# A nanobody against the helical face of acylphosphatase

The nanobody covers a mostly helical patch of an insect acylphosphatase, along with a neighboring loop and the edge of a strand. This surface mixes aromatic and aliphatic side chains with polar and charged ones.

Target sequence: MGTEDPNTLSSVEFEVYGQVQGCYFTKYCKELAEQLNIGGWVKNTKKGTIVGKIQGTKVSMDHMVDWLSTTGSPGCKIEKCDLTNWEYLVRPDYRDFSIRF

Starting nanobody: QVQLVETGGGLVQPGGSLRLSCTASGFDISDANMNWVRQAPGKGLEWLSGIQYILGWTYYADSVKGRFTISRDNAKNTLYLQMNSLQPDDTAVYFCARGRFGSLRRNYEYWGQGTQVTVSS

Folding the sequences together gives this model.
């Protein structure tokens, strides 16, 4: 039984592979997340990927996941985006979106 | 109904410039990811540039970066592509295209009939 409530909150963790560091990916990610009212965090990894966690409503999450998977920041080249640990939430775990180091 | 109409194509010499326009009706371009795509004779579609509707970020294919500039005028509901330093390899039919919600460079749901750009001496 699926949900039809547009305010249903969900959470996912992501890892973006490709030529994704050195193109301000985390800054663009934070700006988009803030506009979409998505909470969570993003960081660069030592192996050259971008990882993070996003939480928000269905429409916002659909936008963010598509951007992470297909578009990314200007100048980047995304090879793949792994999504893990999908879950529904009763309430958000984050009040804002941050860049971690 | 959703319509996109491209204009501004023509014949230009190598090194020349053209500005393409795409007038939209049936939706506000500020609410959609908008793209420029071209098809050279006998070839498939090539994505050139896009503008992301939420924050207005612009994106360019490597083949046109630095030479082409995408912009929009929301009051006129019109998307633009300024093309500088044109070369014969830029000869193609140019289309503007509306991407699906969330997708920029693919999954085009609407596009126009195109405008011909021919670059030759």
């Amino acid at each position: 039984m699926g949900t039809e409530d547009p305010n249903t909150l969900s959470s996912v963790e992501f890892e973006v592979y490709g030529q994704v560091q050195g193109c301000y990916f985390t800054k663009y990610c934070k700006e988009l997340a803030e506009q979409l009212n998505i909470g969570g965090w993003v960081k660069n990894t030592k192996k050259g990927t971008i990882v993070g966690k996003i939480q928000g409503t269905k429409v916002s999450m659909d936008h963010m996941v598509d951007w992470l998977s297909t578009t990314g920041s200007p100048g980047c080249k995304i090879e793949k985006c792994d999504l893990t640990n999908w879950e529904y939430l009763v309430r958000p775990d984050y009040r804002d979106f941050s860049i971690r180091f | 109904q959703v319509q996109l109409v491209e204009t501004g194509g023509g014949l230009v010499q190598p090194g020349g410039s053209l500005r393409l326009s795409c007038t939209a009706s049936g939706f506000d371009i500020s609410d959609a990811n908008m793209n420029w795509v071209r098809q050279a004779p006998g070839k498939g579609l090539e994505w050139l540039s896009g503008i992301q509707y939420i924050l207005g970020w612009t994106y360019y294919a490597d083949s046109v970066k630095g030479r082409f500039t995408i912009s929009r005028d929301n009051a006129k509901n019109t998307l633009y592509l300024q093309m500088n330093s044109l070369q014969p390899d830029d000869t193609a039919v140019y289309f503007c295209a509306r991407g699906r919600f969330g997708s920029l460079r693919r999954n085009y749901e609407y596009w126009g009939q195109g405008t011909q750009v021919t670059v030759s001496s």

Residues are numbered sequentially along each chain, not by an antibody scheme. All structures and binding effects here are predicted by computation, and none was measured.

At the start, the binder's CDR2 lies across target residues including L32, W67 and P74, while CDR3 meets target H63, D66, T70 and T71. Binder framework residue D62 forms a salt bridge with target K77. Each trial modifies the best design so far and is compared with it.

## CDR2 and CDR3 on the helices

How does W57A affect the starting binder? The variant probably underperforms it. Binder W57 rests against target Y28, E31, L32 and W67, and with alanine there is no reliable pose. A methyl group presumably cannot cover the surface that the broad indole ring spans.

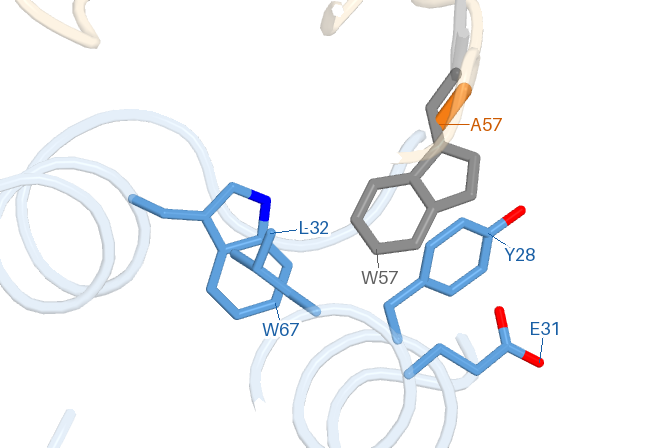
W57A near target Y28, E31, L32 and W67, with the old side chain gray, the new one orange and target residues blue. Each close-up shows one of several predicted models, with close polar atoms joined by dashes; the discussion ignores those that don't recur across predictions.

What do Y53H and R106I together do to affinity? Predicted affinity decreases. Binder Y53 in CDR2 grazes target H63, and R106 in CDR3 lies against target T70. The variant cannot be placed with confidence, and neither mutation can be blamed alone.

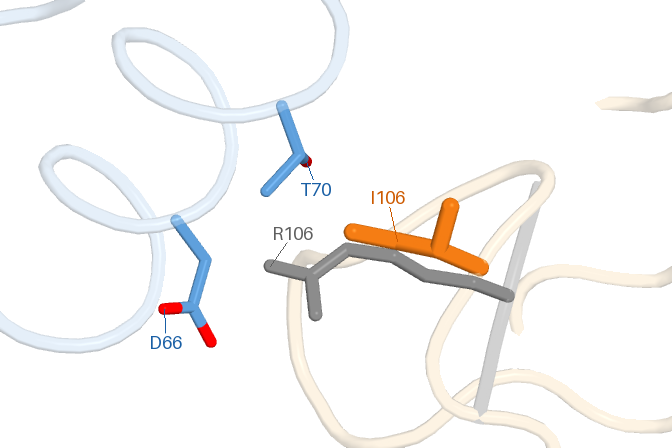
R106I beside target D66 and T70.

Does W57F with G102L improve binding? No, modelled binding declines, and the pose is uncertain. Phenylalanine offers a smaller ring to the target patch around L32, while leucine adds bulk where the CDR3 glycine skimmed target D66, W67 and T71. Either could contribute.

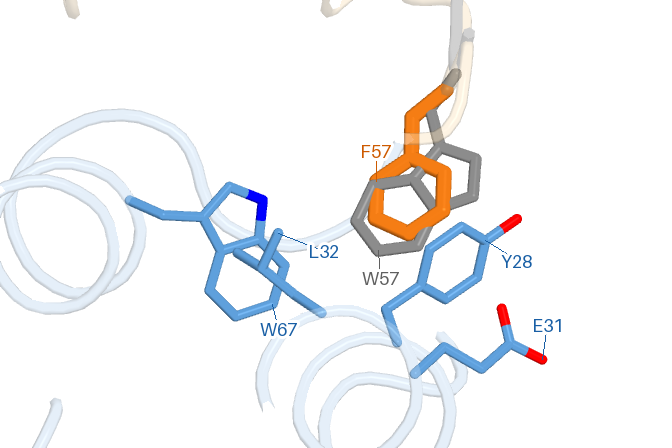
W57F among target Y28, E31, L32 and W67.

How does G102I alone compare with the starting design? It probably matches it and is not kept. Isoleucine packs against target H63, where glycine made only glancing contacts nearby. Bulk seems tolerated in this background but brings no net benefit.

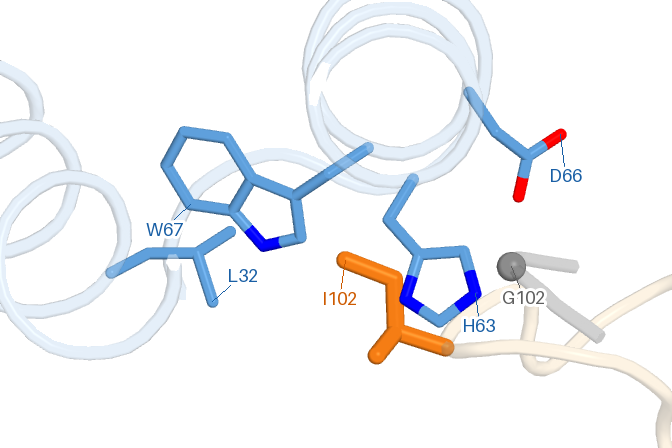
G102I with target L32, H63, D66 and W67.

What is the effect of F101G on affinity? Predicted affinity increases greatly, and F101G is carried forward. The CDR3 phenylalanine leaned on target H63, whereas glycine hardly reaches H63 or D66. However, the backbone of binder G102 gains a hydrogen bond to target D66. Removing the ring may let the loop settle into a better fit.

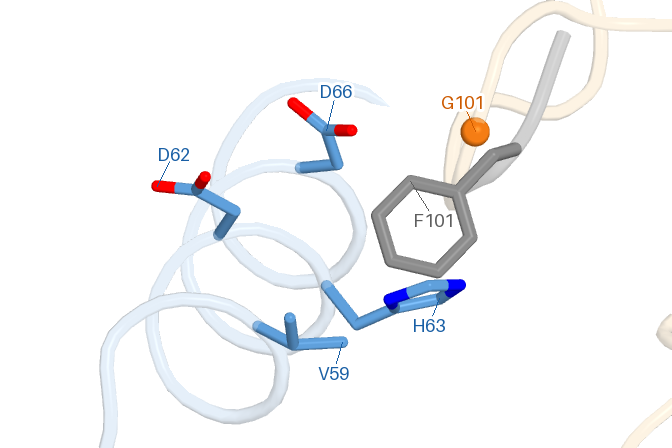
F101G near target V59, D62, H63 and D66.

## Along the two binding loops

Do T58V and R105L improve on the best design so far? No, computed binding declines sharply. Binder T58 in CDR2 only brushes target P74, as R105 in CDR3 now does target T70, T71 and C76. The variant has no dependable pose, and such light contacts do not explain so large a loss.

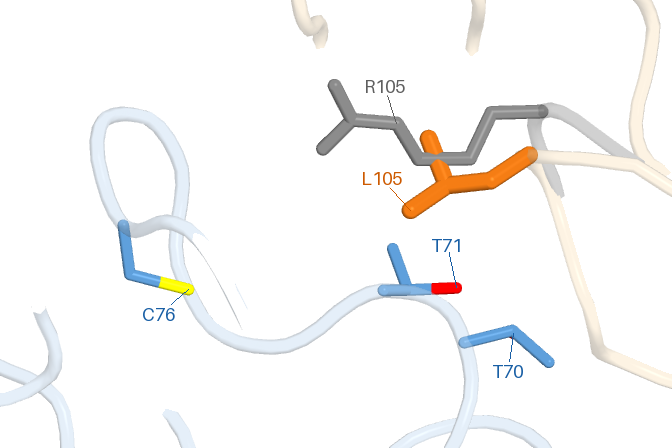
R105L, overlaid on the earlier design's pose, near target T70, T71 and C76.

How does the binder fare with I54N? It probably falls far short of the best design so far. This CDR2 isoleucine nestles against target L32, Q35, L36 and H63, and asparagine leaves the pose unresolved. A polar amide is likely a poor partner for the target's leucines.

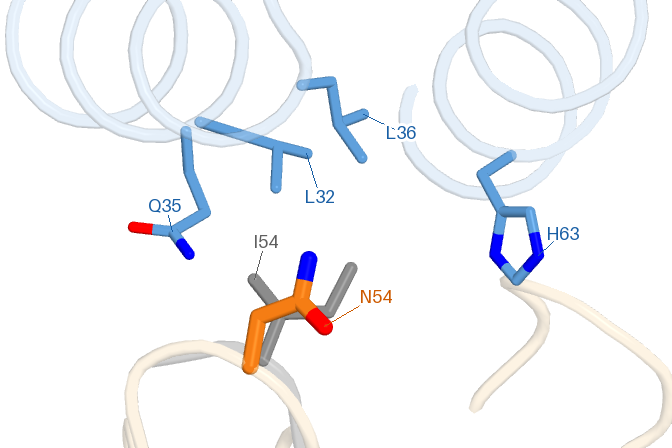
I54N facing target L32, Q35, L36 and H63.

What does G99S do to affinity? Affinity is expected to increase, and G99S is kept. Neither glycine nor serine at this CDR3 position touches the target consistently, so contacts do not explain the gain. Serine might restrain the loop in a useful shape.

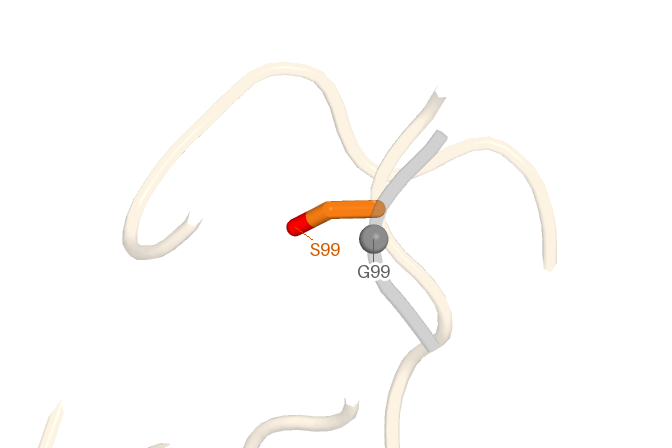
G99S, with no target residue close enough to draw.

Is binding stronger with R106T? Yes, predicted binding improves, and R106T joins F101G and G99S. Arginine and threonine both pack against target T70. Threonine may supply that contact with less side-chain motion to lose on binding.

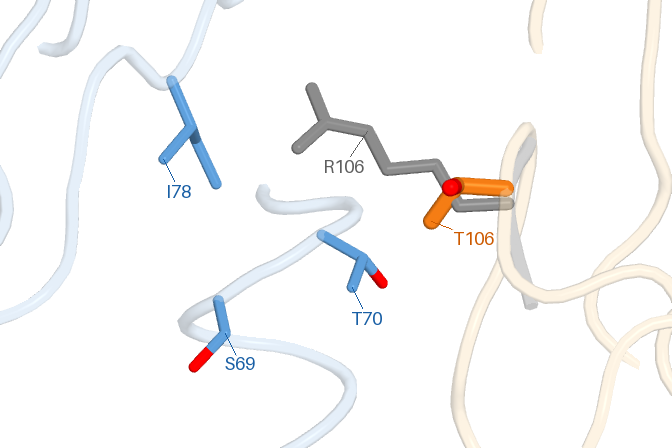
R106T beside target S69, T70 and I78.

## Around the target loop and W67

How does R105F affect the binder? The variant probably underperforms by a wide margin. Arginine lightly touches target T70, T71 and C76, and phenylalanine yields no trustworthy pose. Together with the earlier loss involving leucine, this suggests that a hydrophobic side chain does not suit the position.

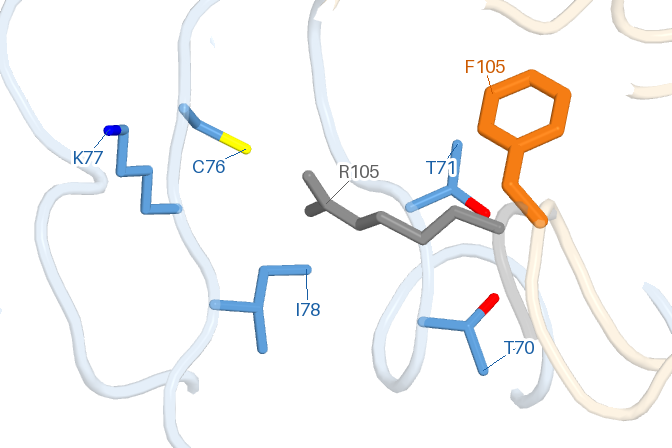
R105F, overlaid on the earlier design's pose, near target T70, T71, C76, K77 and I78.

What happens to affinity with Y59H? Computed affinity drops steeply. The CDR2 tyrosine hydrogen-bonds to target W67 and the backbone of target G72, while packing against T71, S73 and P74. Histidine keeps the packing but loses the hydrogen bonds, probably because it cannot reach as far as the tyrosine hydroxyl.

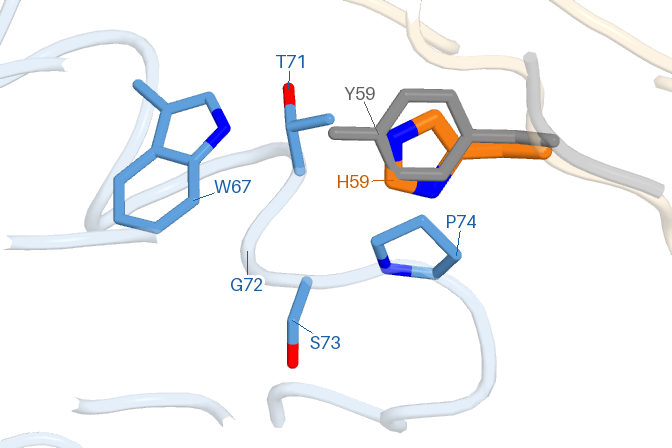
Y59H with target W67, T71, G72, S73 and P74.

Does pairing W57F with S103G improve binding? No, predicted binding is much weaker. Phenylalanine retains contact with target Y28 but loses E31, L32 and W67. In CDR3, G103 grazes target D66, T70 and T71 as serine did, yet target T70 loses its hydrogen bond to the binder's L104 backbone and its packing with binder T106. Both loops seem to fit less well, though the mutations' shares cannot be separated.

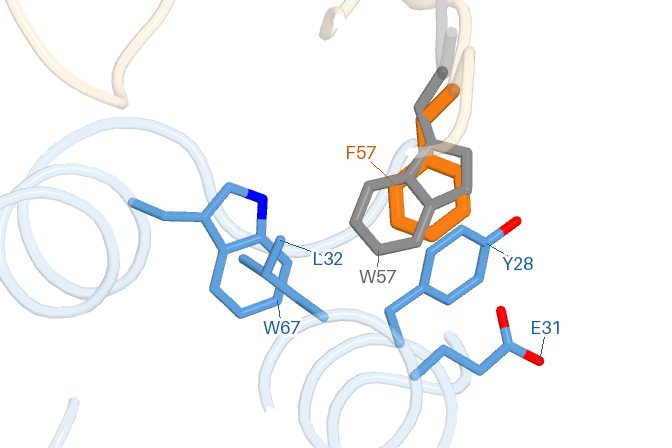
W57F near target Y28, E31, L32 and W67.

## The target helix from H63 to T71

How does L104Y compare with the best design so far? It probably performs far worse. Binder L104 packs against target T71, and its backbone hydrogen-bonds to target T70 and T71. No clear pose emerges with tyrosine, whose larger ring may crowd this close approach.

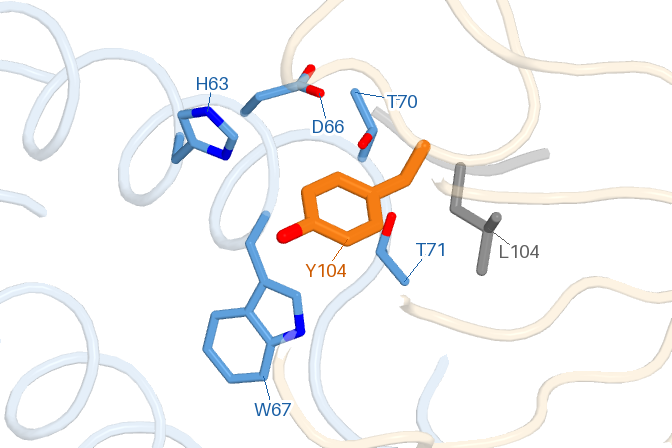
L104Y near target H63, D66, W67, T70 and T71.

What effect do Y53F and G102A have on affinity? Predicted affinity decreases greatly. Binder residue 53 packs against target H63 with either ring. Binder A102 rests on target H63 and D66 but lacks glycine's backbone hydrogen bond to D66. Binder Y59 also loses its packing with target S73, and target T70 again loses the L104 hydrogen bond and T106 packing.

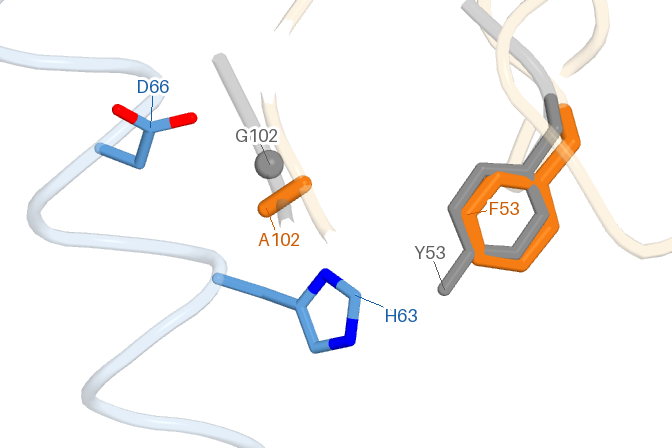
G102A and Y53F beside target H63 and D66.

Does G102A on its own improve binding? No, modelled binding declines steeply even without Y53F. Packing against target H63 and D66 again replaces the backbone hydrogen bond. The binder's S103 backbone gains a bond to D66, but the same T70 contacts disappear, and binder I54 parts from target L36. Isoleucine was tolerated at 102 before F101G, so the need for glycine probably belongs to the loop's later, hydrogen-bonded arrangement.

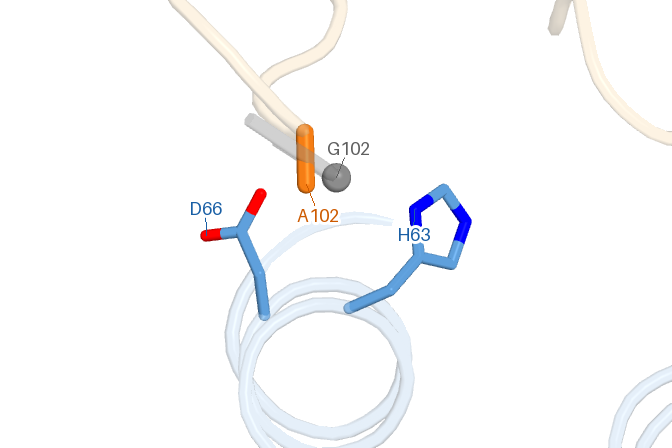
G102A beside target H63 and D66.

## The target loop around P74 and C76

How does Y59M affect the binder? The variant probably underperforms badly, and its pose is uncertain. Methionine lacks both the ring that lay along target T71, S73 and P74 and the hydroxyl suited to bonding with target W67 and G72. As with histidine, the missing hydroxyl is a plausible cause.

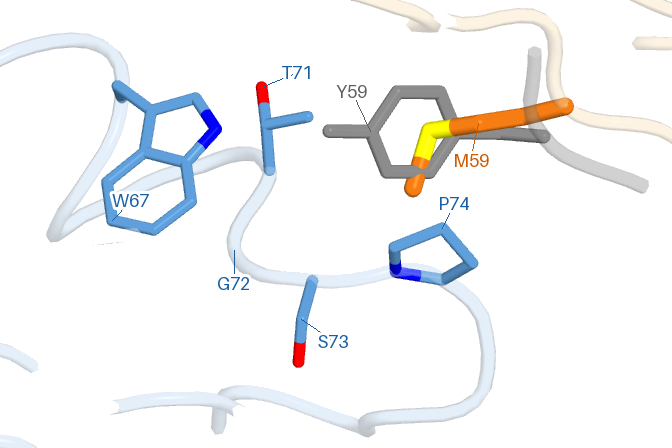
Y59M with target W67, T71, G72, S73 and P74.

What do T58L and R105K together do to affinity? Predicted affinity increases, and both are kept. Like the residues they replace, binder L58 only brushes target P74, and K105 skims target T70, T71 and C76. Lysine preserves the positive charge that leucine and phenylalanine removed, but the contacts do not explain the gain, and neither mutation can take sole credit.

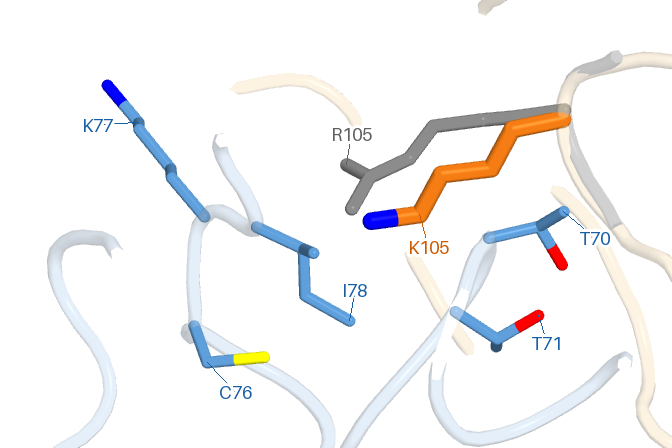
R105K near target T70, T71, C76, K77 and I78.

## The whole interface

The best design overall carries T58L, G99S, F101G, R105K and R106T. It is predicted to bind far better than the start, with a confidently modelled interface.

Final nanobody: QVQLVETGGGLVQPGGSLRLSCTASGFDISDANMNWVRQAPGKGLEWLSGIQYILGWLYYADSVKGRFTISRDNAKNTLYLQMNSLQPDDTAVYFCARSRGGSLKTNYEYWGQGTQVTVSS

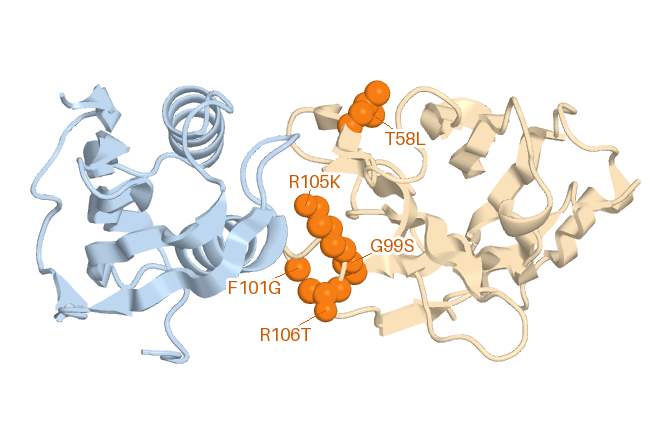
The final complex, with the target pale blue, the binder pale orange and side chains that differ from the start as orange spheres.

In CDR2, the predictions favor a hydrophobic I54 against target L32 and L36, a broad W57 spanning target Y28, E31, L32 and W67, and a Y59 that both packs on the target loop and hydrogen-bonds to W67 and G72. Binder Y53 and L55 add packing, and framework D62 pairs with target K77.

In CDR3, they favor glycines at 101 and 102 and leucine at 104, an arrangement in which the binder's backbone hydrogen-bonds to target D66, T70 and T71. Serine is preferred at 99 and threonine at 106, while lysine at 105 does well together with leucine at 58.

They argue against shrinking binder W57, making I54 polar, removing the hydroxyl-bearing ring of Y59, enlarging L104, placing a hydrophobic residue at 105, or adding a side chain at 102 once its backbone bonds to target D66.